User: How can a small helical binder cover a site that mixes exposed hydrophobic side chains, open backbone and charges of both signs? The target is a GNAT family acetyltransferase from Clostridiaceae.

Target: MDSAKKSIFQLKNYKVKKLDFEKDLKALLQLCENCKDFYELNGIESVNLETAKEIFKELPPGKEYDSKMVIGVYNDKDTLIGIIEGVTDFPENYTWYIGQMMISVDYRNKGLGEEFYRGFEKWAVMNSVNCIKLGVLEENTNGLRFWKRMGFRIIKKIDNFKIGNIETTAFKMENDLK

Starting binder: DVIAFLRDLRRDPDADWREMYERVRAAADELEDPESREARGAEYFLDYAELLWAARSPNADPEARRIAEEVLEYLEQ

Predicted complex (target, then binder):
Amino acid sequence: MDSAKKSIFQLKNYKVKKLDFEKDLKALLQLCENCKDFYELNGIESVNLETAKEIFKELPPGKEYDSKMVIGVYNDKDTLIGIIEGVTDFPENYTWYIGQMMISVDYRNKGLGEEFYRGFEKWAVMNSVNCIKLGVLEENTNGLRFWKRMGFRIIKKIDNFKIGNIETTAFKMENDLK
Amino acid sequence: DVIAFLRDLRRDPDADWREMYERVRAAADELEDPESREARGAEYFLDYAELLWAARSPNADPEARRIAEEVLEYLEQ
């Protein structure tokens, strides 16, 4: 029922909280607008309010909103500067699946991404999660390198993966937390 | 029963990709041999569909149907 029962993690210099659709949609849209390069890599031509709404609304098969996570990290001026979005217990029990992770362009390559992910990882372990999974497109070489550095390994390769007007290779990656 | 479901899918144009995923998952969970051709075909479909969701594909329904047909052709050989 509940997506995660333990208190959400915190970072040394950044506040972390679960985002709320009614309260945080505007802030999320601003983050999305600061991350247009991420959307371009995924074949998305425009970033608008619907883009931000989809982050809250999209669910994989068989899941309901009580499994949804939209976790935000904020700077000392209460600006939203990054998210990790995903679902609990998908595709199987004790697995968390990351759908998207974004860091504001102004905060990239300064260690924030790793710090944020490591906090999320520890929080997953505290919630008895055995494994974190995600997908990454081959063209996202920075993302692929980042996830490998975080301890993820490629467990599936899907050639000729078609999304929108793009045909590419997609990787399914896994981080075994046991 | 993975083959039986995939054959039925040809005749059910109203099933969306989320329904396809759930049915293939259920059929695959009943298989005794995780290394069988049916299990591998089901796994390929399921992995592909998970990636369609993760990438926010606007084309998820037609892609899931195309992959289901490819898996069925594989299994019928």

Expert: It has to bury the greasy patches while finding partners for the polar groups it covers. Here the binder's second helix meets the target loop around Pro61, while its third spans the target's Phe90, Tyr97, Ile158 and Phe161. The structures and binding effects that follow are computed, and however plausible, none is a measurement.

User: What happens with Tyr48 to Asp and Leu52 to Ile, both in the third helix?

Expert: Predicted affinity decreases sharply. Tyr48 covers the target's Ile158 and Phe161 and hydrogen bonds to its Lys162 backbone, while Leu52 also touches Phe161. The mutant has no reliable modelled placement, though a charge against this hydrophobic patch is a plausible cause.

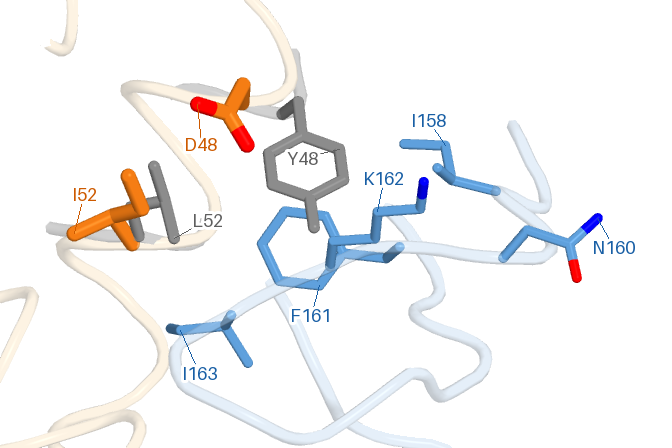
Tyr48 to Asp and Leu52 to Ile near target Ile158 and Phe161, with old side chains gray, new ones orange and target residues blue. The close-ups each come from a single predicted structure, whose polar contacts are dashed; only those that persist from model to model count as bonds in the text.

User: What about Glu22 to Leu in the second helix, with Ala54 to Gln in the third?

Expert: This design is a better predicted binder and becomes the current lead. Position 22 trades a hydrogen bond to the target's Gly62 backbone for nonpolar contact with its Pro61. Ala54 only grazes the target, whereas Gln54 reaches in to hydrogen bond with target Tyr97 and the backbones of Gly99 and Gly135. Glycines leave backbone accessible, which suits an amide, but either mutation could supply the gain.

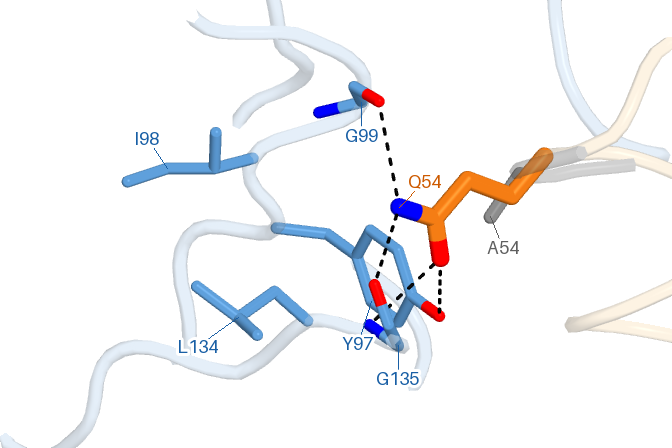
Ala54 to Gln beside target Tyr97, Gly99 and Gly135.

User: And Tyr21 to Leu in the second helix, with Trp53 to Arg in the third?

Expert: The result is a large predicted loss. Tyr21 rests against the target's Pro61 and Phe90, and Trp53 against its Leu59, Pro60, Phe90 and Tyr97. With no trustworthy model of the new complex, one can only infer that this ring-rich surface misses the two aromatics.

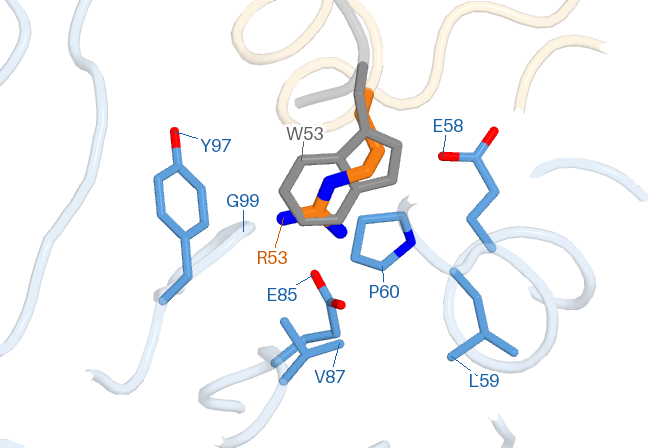
Trp53 to Arg among target Leu59, Pro60 and Tyr97.

User: How do Tyr48 to Lys and Leu52 to Phe fare?

Expert: They underperform badly in silico. Lys48 still reaches the target's Ile158 and bonds to its Asn160 backbone, but leaves its Phe161, which Phe52 scarcely meets. Uncovering that ring probably costs more than the new bond returns.

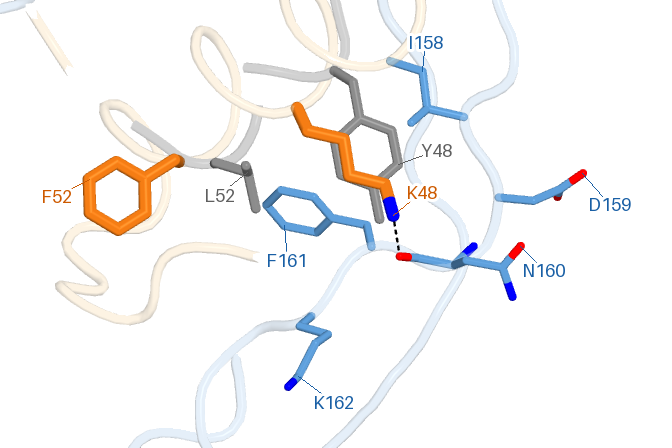
Tyr48 to Lys and Leu52 to Phe near target Ile158, Asn160 and Phe161.

User: What of Glu43 to Asp in the third helix, with Pro58 to Gln in the following loop?

Expert: Predicted affinity is essentially unchanged, and the current lead stays. The shorter Asp43 loses the salt bridge to the target's Lys156, and Gln58 gives up proline's contact with target Gly164. Both interactions look dispensable, although a new contact between binder Ala55 and target Phe161 may compensate.

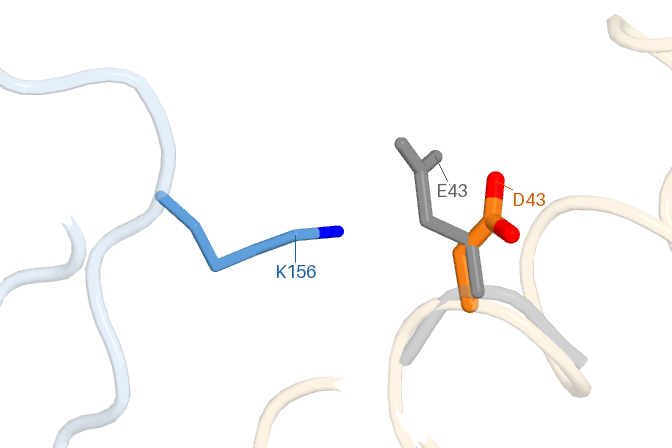
Glu43 to Asp beside target Lys156.

User: And Leu51 to Val in the third helix, with Glu63 to Gln in the fourth?

Expert: The pair is inferior by the score. Val51 keeps the target's Ile158 and Phe161 but no longer reaches its Lys172. Gln63 still lies against target Lys162, now without an opposing charge. Looser packing or weaker attraction could be responsible.

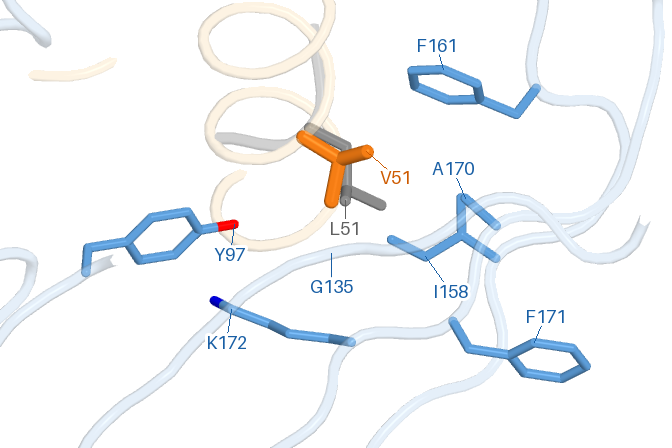
Leu51 to Val near target Ile158, Phe161 and Lys172.

User: What follows from Arg56 to Ile, just past the third helix, with Glu63 to Lys?

Expert: Predicted affinity falls steeply. Arg56 lies along the target's Glu58 and forms a salt bridge with its Glu85, despite its Lys68 nearby; isoleucine does neither. Lys63 gains a bond to the target's Lys162 backbone but brings a positive charge to that lysine. Both mutations seem to spoil charge matching.

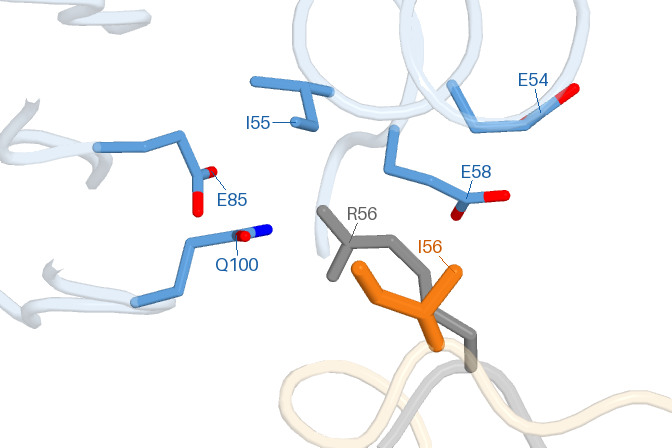
Arg56 to Ile near target Glu58 and Glu85.

User: How about Arg18 to Asn in the second helix and Asp47 to Glu in the third?

Expert: That makes a poorer predicted binder. Asn18 keeps contact with the target's Pro61 but loses arginine's salt bridge to its Glu58 and hydrogen bond to its Leu59 backbone. Asp47 pairs with both target Lys156 and Lys172, while Glu47 pairs only with Lys172. Side-chain reach may matter at both positions.

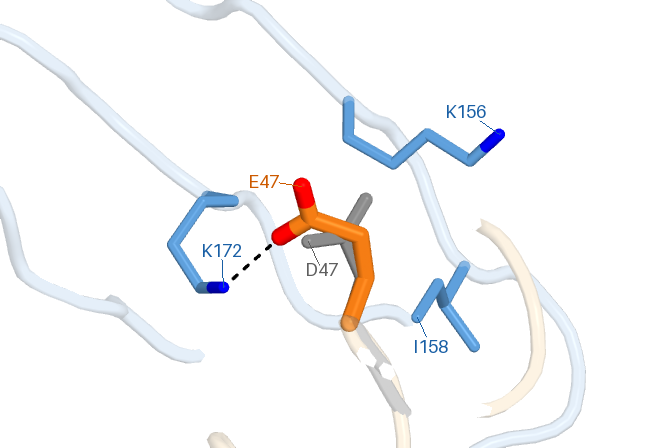
Asp47 to Glu beside target Lys156 and Lys172.

User: And Glu50 to Ser with Leu52 to Trp, both in the third helix?

Expert: The design is far inferior by the score. Ser50 reduces a salt bridge with the target's Lys172 to a hydrogen bond and loses its Pro91. Trp52 still meets target Phe161, but the binder's Tyr44 loses target Ile158, so the added bulk may shift the helix.

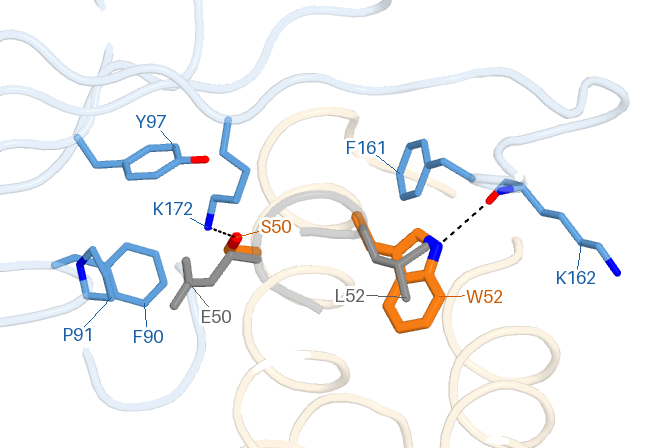
Glu50 to Ser and Leu52 to Trp near target Pro91, Phe161 and Lys172.

User: What do Leu51 to Ala and Arg56 to Met do?

Expert: They bring a heavy predicted loss. Ala51 retains only the target's Phe161, losing its Ile158 and Lys172. Met56 is long but uncharged, and like isoleucine it forfeits target Glu58 and Glu85. This fits a need for bulk at 51 and positive charge at 56, without separating the two.

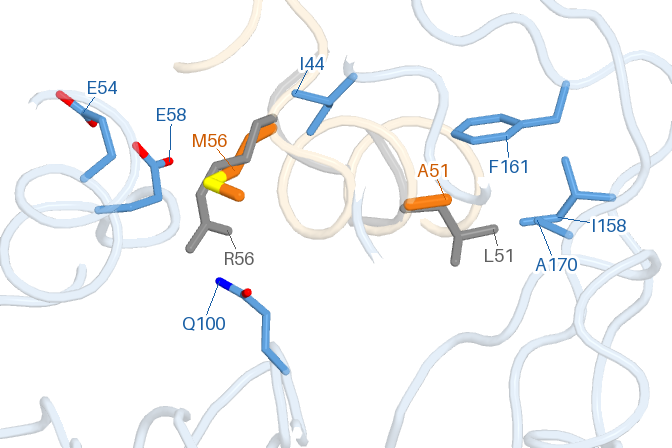
Leu51 to Ala and Arg56 to Met near target Ile158, Phe161 and Glu58.

User: What about Gln54 to Leu, with Arg66 to Tyr in the fourth helix?

Expert: Predicted affinity decreases greatly. Leu54 fits against the target's Gly99 and Gly135 but makes none of glutamine's hydrogen bonds, probably leaving covered polar groups unpaired. Tyr66 removes a positive charge near target Lys162, yet finds no lasting contact itself.

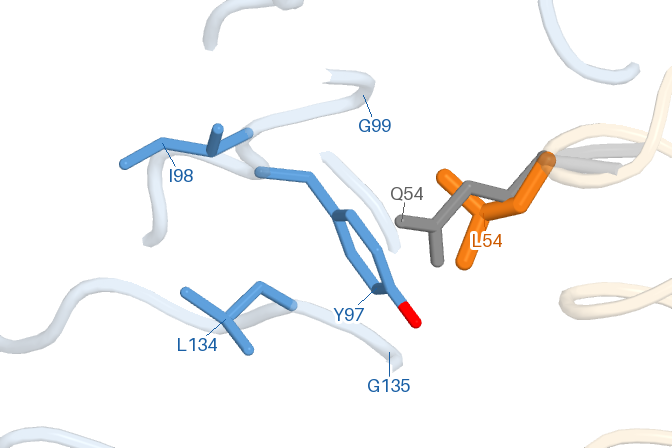
Gln54 to Leu beside target Tyr97, Gly99 and Gly135.

User: And Phe5 to Val in the first helix, with Ser57 to Ala in the loop after the third?

Expert: This design outperforms in silico and becomes the current lead. Position 5 stays off the interface, and Ala57 only brushes the target's Ile163. Nearby, binder Asn59 gains contact with that isoleucine and a hydrogen bond to the target's Lys162 backbone. The loop may settle better, but the mutated residues' own contacts don't explain the gain.

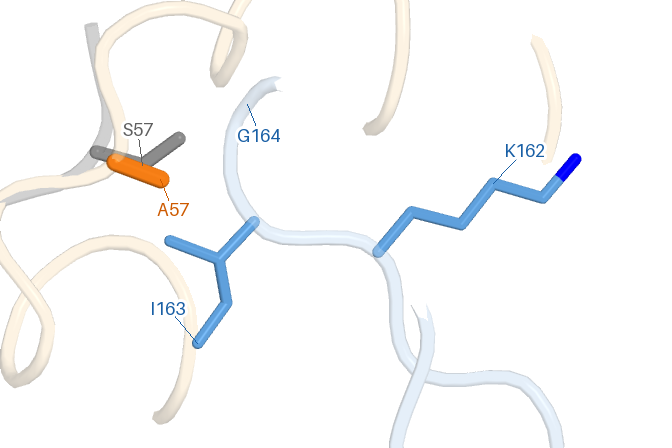
Ser57 to Ala near target Lys162, Ile163 and Gly164.

User: How do Glu43 to Phe and Gln54 to Pro compare?

Expert: Together they give a predicted loss. Phe43 abandons the target's Lys156, and Pro54 keeps only a contact with its Gly99, with no hydrogen bonds. Since the Asp43 design loses the same salt bridge without apparent cost, suspicion falls on proline, which can also distort a helix.

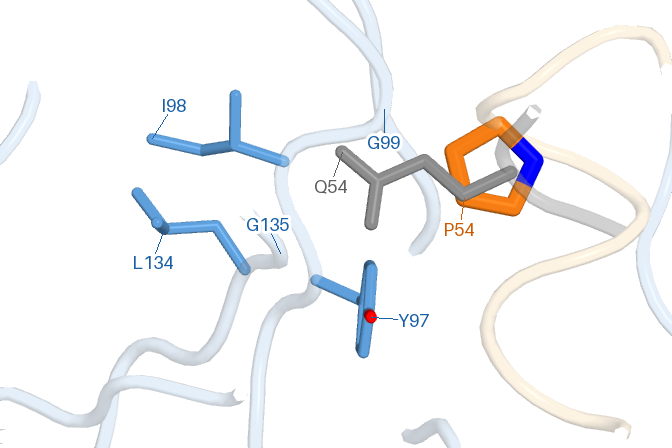
Gln54 to Pro beside target Tyr97, Gly99 and Gly135.

User: What happens with Glu50 to Trp and Trp53 to Val?

Expert: The design underperforms in silico. Trp50 takes over much of Trp53's surface, including the target's Leu59, Pro60, Phe90 and Tyr97, while Val53 hardly reaches the target. The salt bridge to target Lys172 and Trp53's hydrogen bond to target Glu58 both vanish, so moving the ring apparently recovers only part of the interaction.

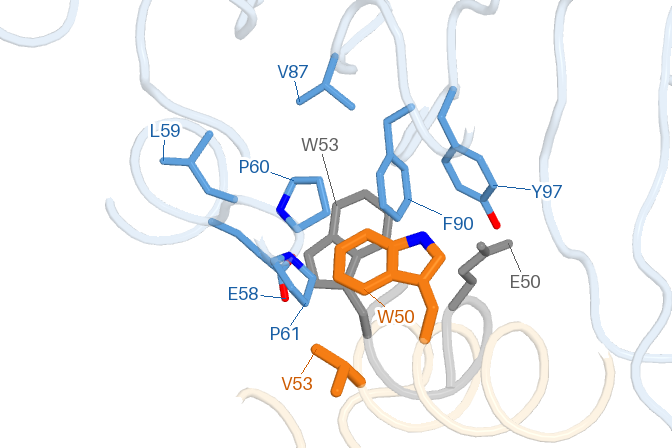
Glu50 to Trp and Trp53 to Val near target Leu59, Pro60, Phe90 and Tyr97.

User: And Glu50 to Trp with Tyr48 to Ser?

Expert: It is a much poorer predicted binder. Ser48 loses the target's Phe161 and tyrosine's backbone bonds, and only skims its Ile158. Trp50 hydrogen bonds to target Tyr97, but binder Trp53 loses both that residue and target Phe90, suggesting the two tryptophans compete for one surface.

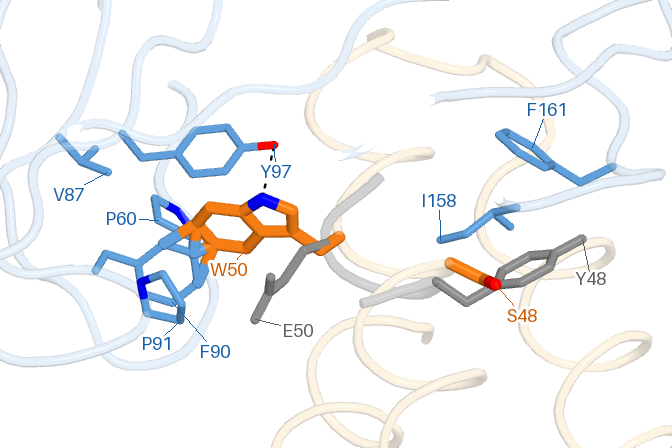
Glu50 to Trp and Tyr48 to Ser near target Phe90, Tyr97, Ile158 and Phe161.

User: What of Tyr48 to Phe with Glu50 to His?

Expert: Predicted affinity decreases. Phe48 preserves the packing against the target's Ile158 and Phe161 but, lacking a hydroxyl, loses the bonds to its Asn160 and Lys162 backbones. His50 offers target Lys172 a hydrogen bond in place of a salt bridge. The loss is milder than in designs without a ring at 48, hinting that the ring matters, though the partner mutations differ.

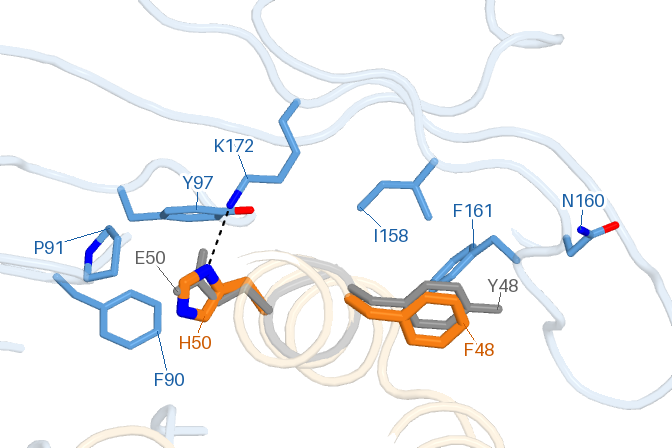
Tyr48 to Phe and Glu50 to His near target Phe90, Asn160, Phe161 and Lys172.

User: How about Arg25 to Lys in the second helix and Tyr44 to Met in the third?

Expert: The design is level by the score, so the current lead stays. Lys25 adds a hydrogen bond to the backbone of the target's Pro91, which arginine only grazes, while Met44 lets go of target Ile158. The effects may cancel, or both may be small.

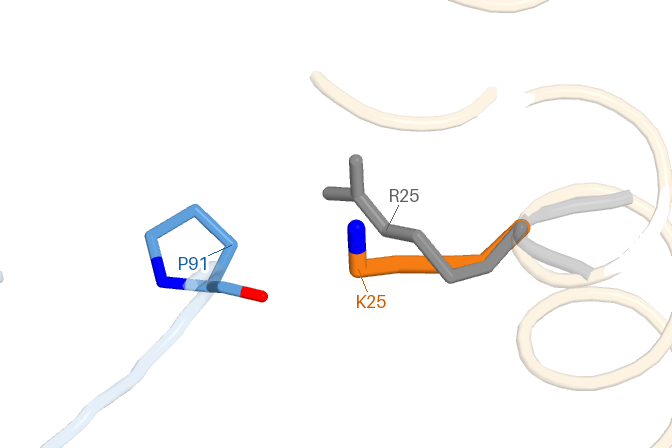
Arg25 to Lys beside target Pro91.

User: And Tyr21 to Trp with Glu50 to Arg?

Expert: This pair is inferior by the score. Trp21 keeps the target's Pro61 and Phe90 and adds its Pro91. Arg50 hydrogen bonds to target Tyr97 but puts a positive charge beside target Lys172, replacing the salt bridge. That reversal is the likelier cause.

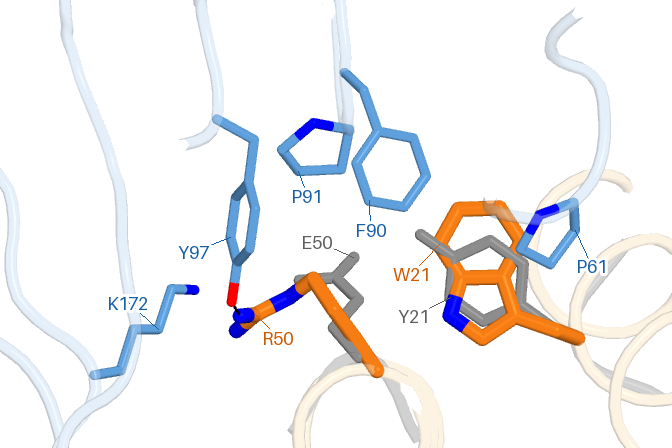
Glu50 to Arg and Tyr21 to Trp near target Pro61, Phe90, Tyr97 and Lys172.

User: Which design comes out best overall?

Expert: The one carrying Phe5 to Val, Glu22 to Leu, Ala54 to Gln and Ser57 to Ala. It is a better predicted binder than the start, with a confidently modelled interface.

Final binder: DVIAVLRDLRRDPDADWREMYLRVRAAADELEDPESREARGAEYFLDYAELLWQARAPNADPEARRIAEEVLEYLEQ

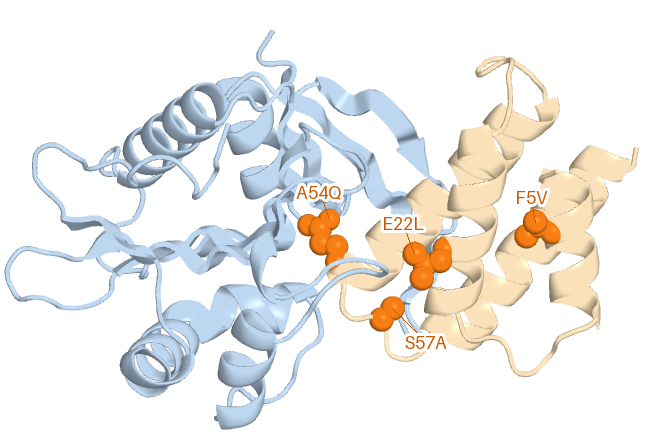
The final complex, with the target pale blue, the binder pale orange and side chains that differ from the start as orange spheres.

User: So what does this target want from a binder?

Expert: Mutations come in pairs, so individual roles are inferred. The predictions favor a hydrophobic core: binder Tyr48, Leu51 and Leu52 over the target's Ile158 and Phe161, Trp53 against its Leu59, Pro60, Phe90 and Tyr97, and an aromatic at 21 with Leu22 over its Pro61. They also favor polar groups that reach target backbone, notably the hydroxyl of binder Tyr48 and the amide of Gln54.

Around this core they favor matched charges: binder Asp47 and Glu50 facing the target's Lys156 and Lys172, and arginines at 18 and 56 near its Glu58. Binder positions 25, 43, 44 and 58 appear more tolerant. The predictions argue against removing the ring at 48 or 53, shrinking 51, replacing Leu52 with isoleucine or an aromatic, making 54 or 56 nonpolar, and removing the acid at 50.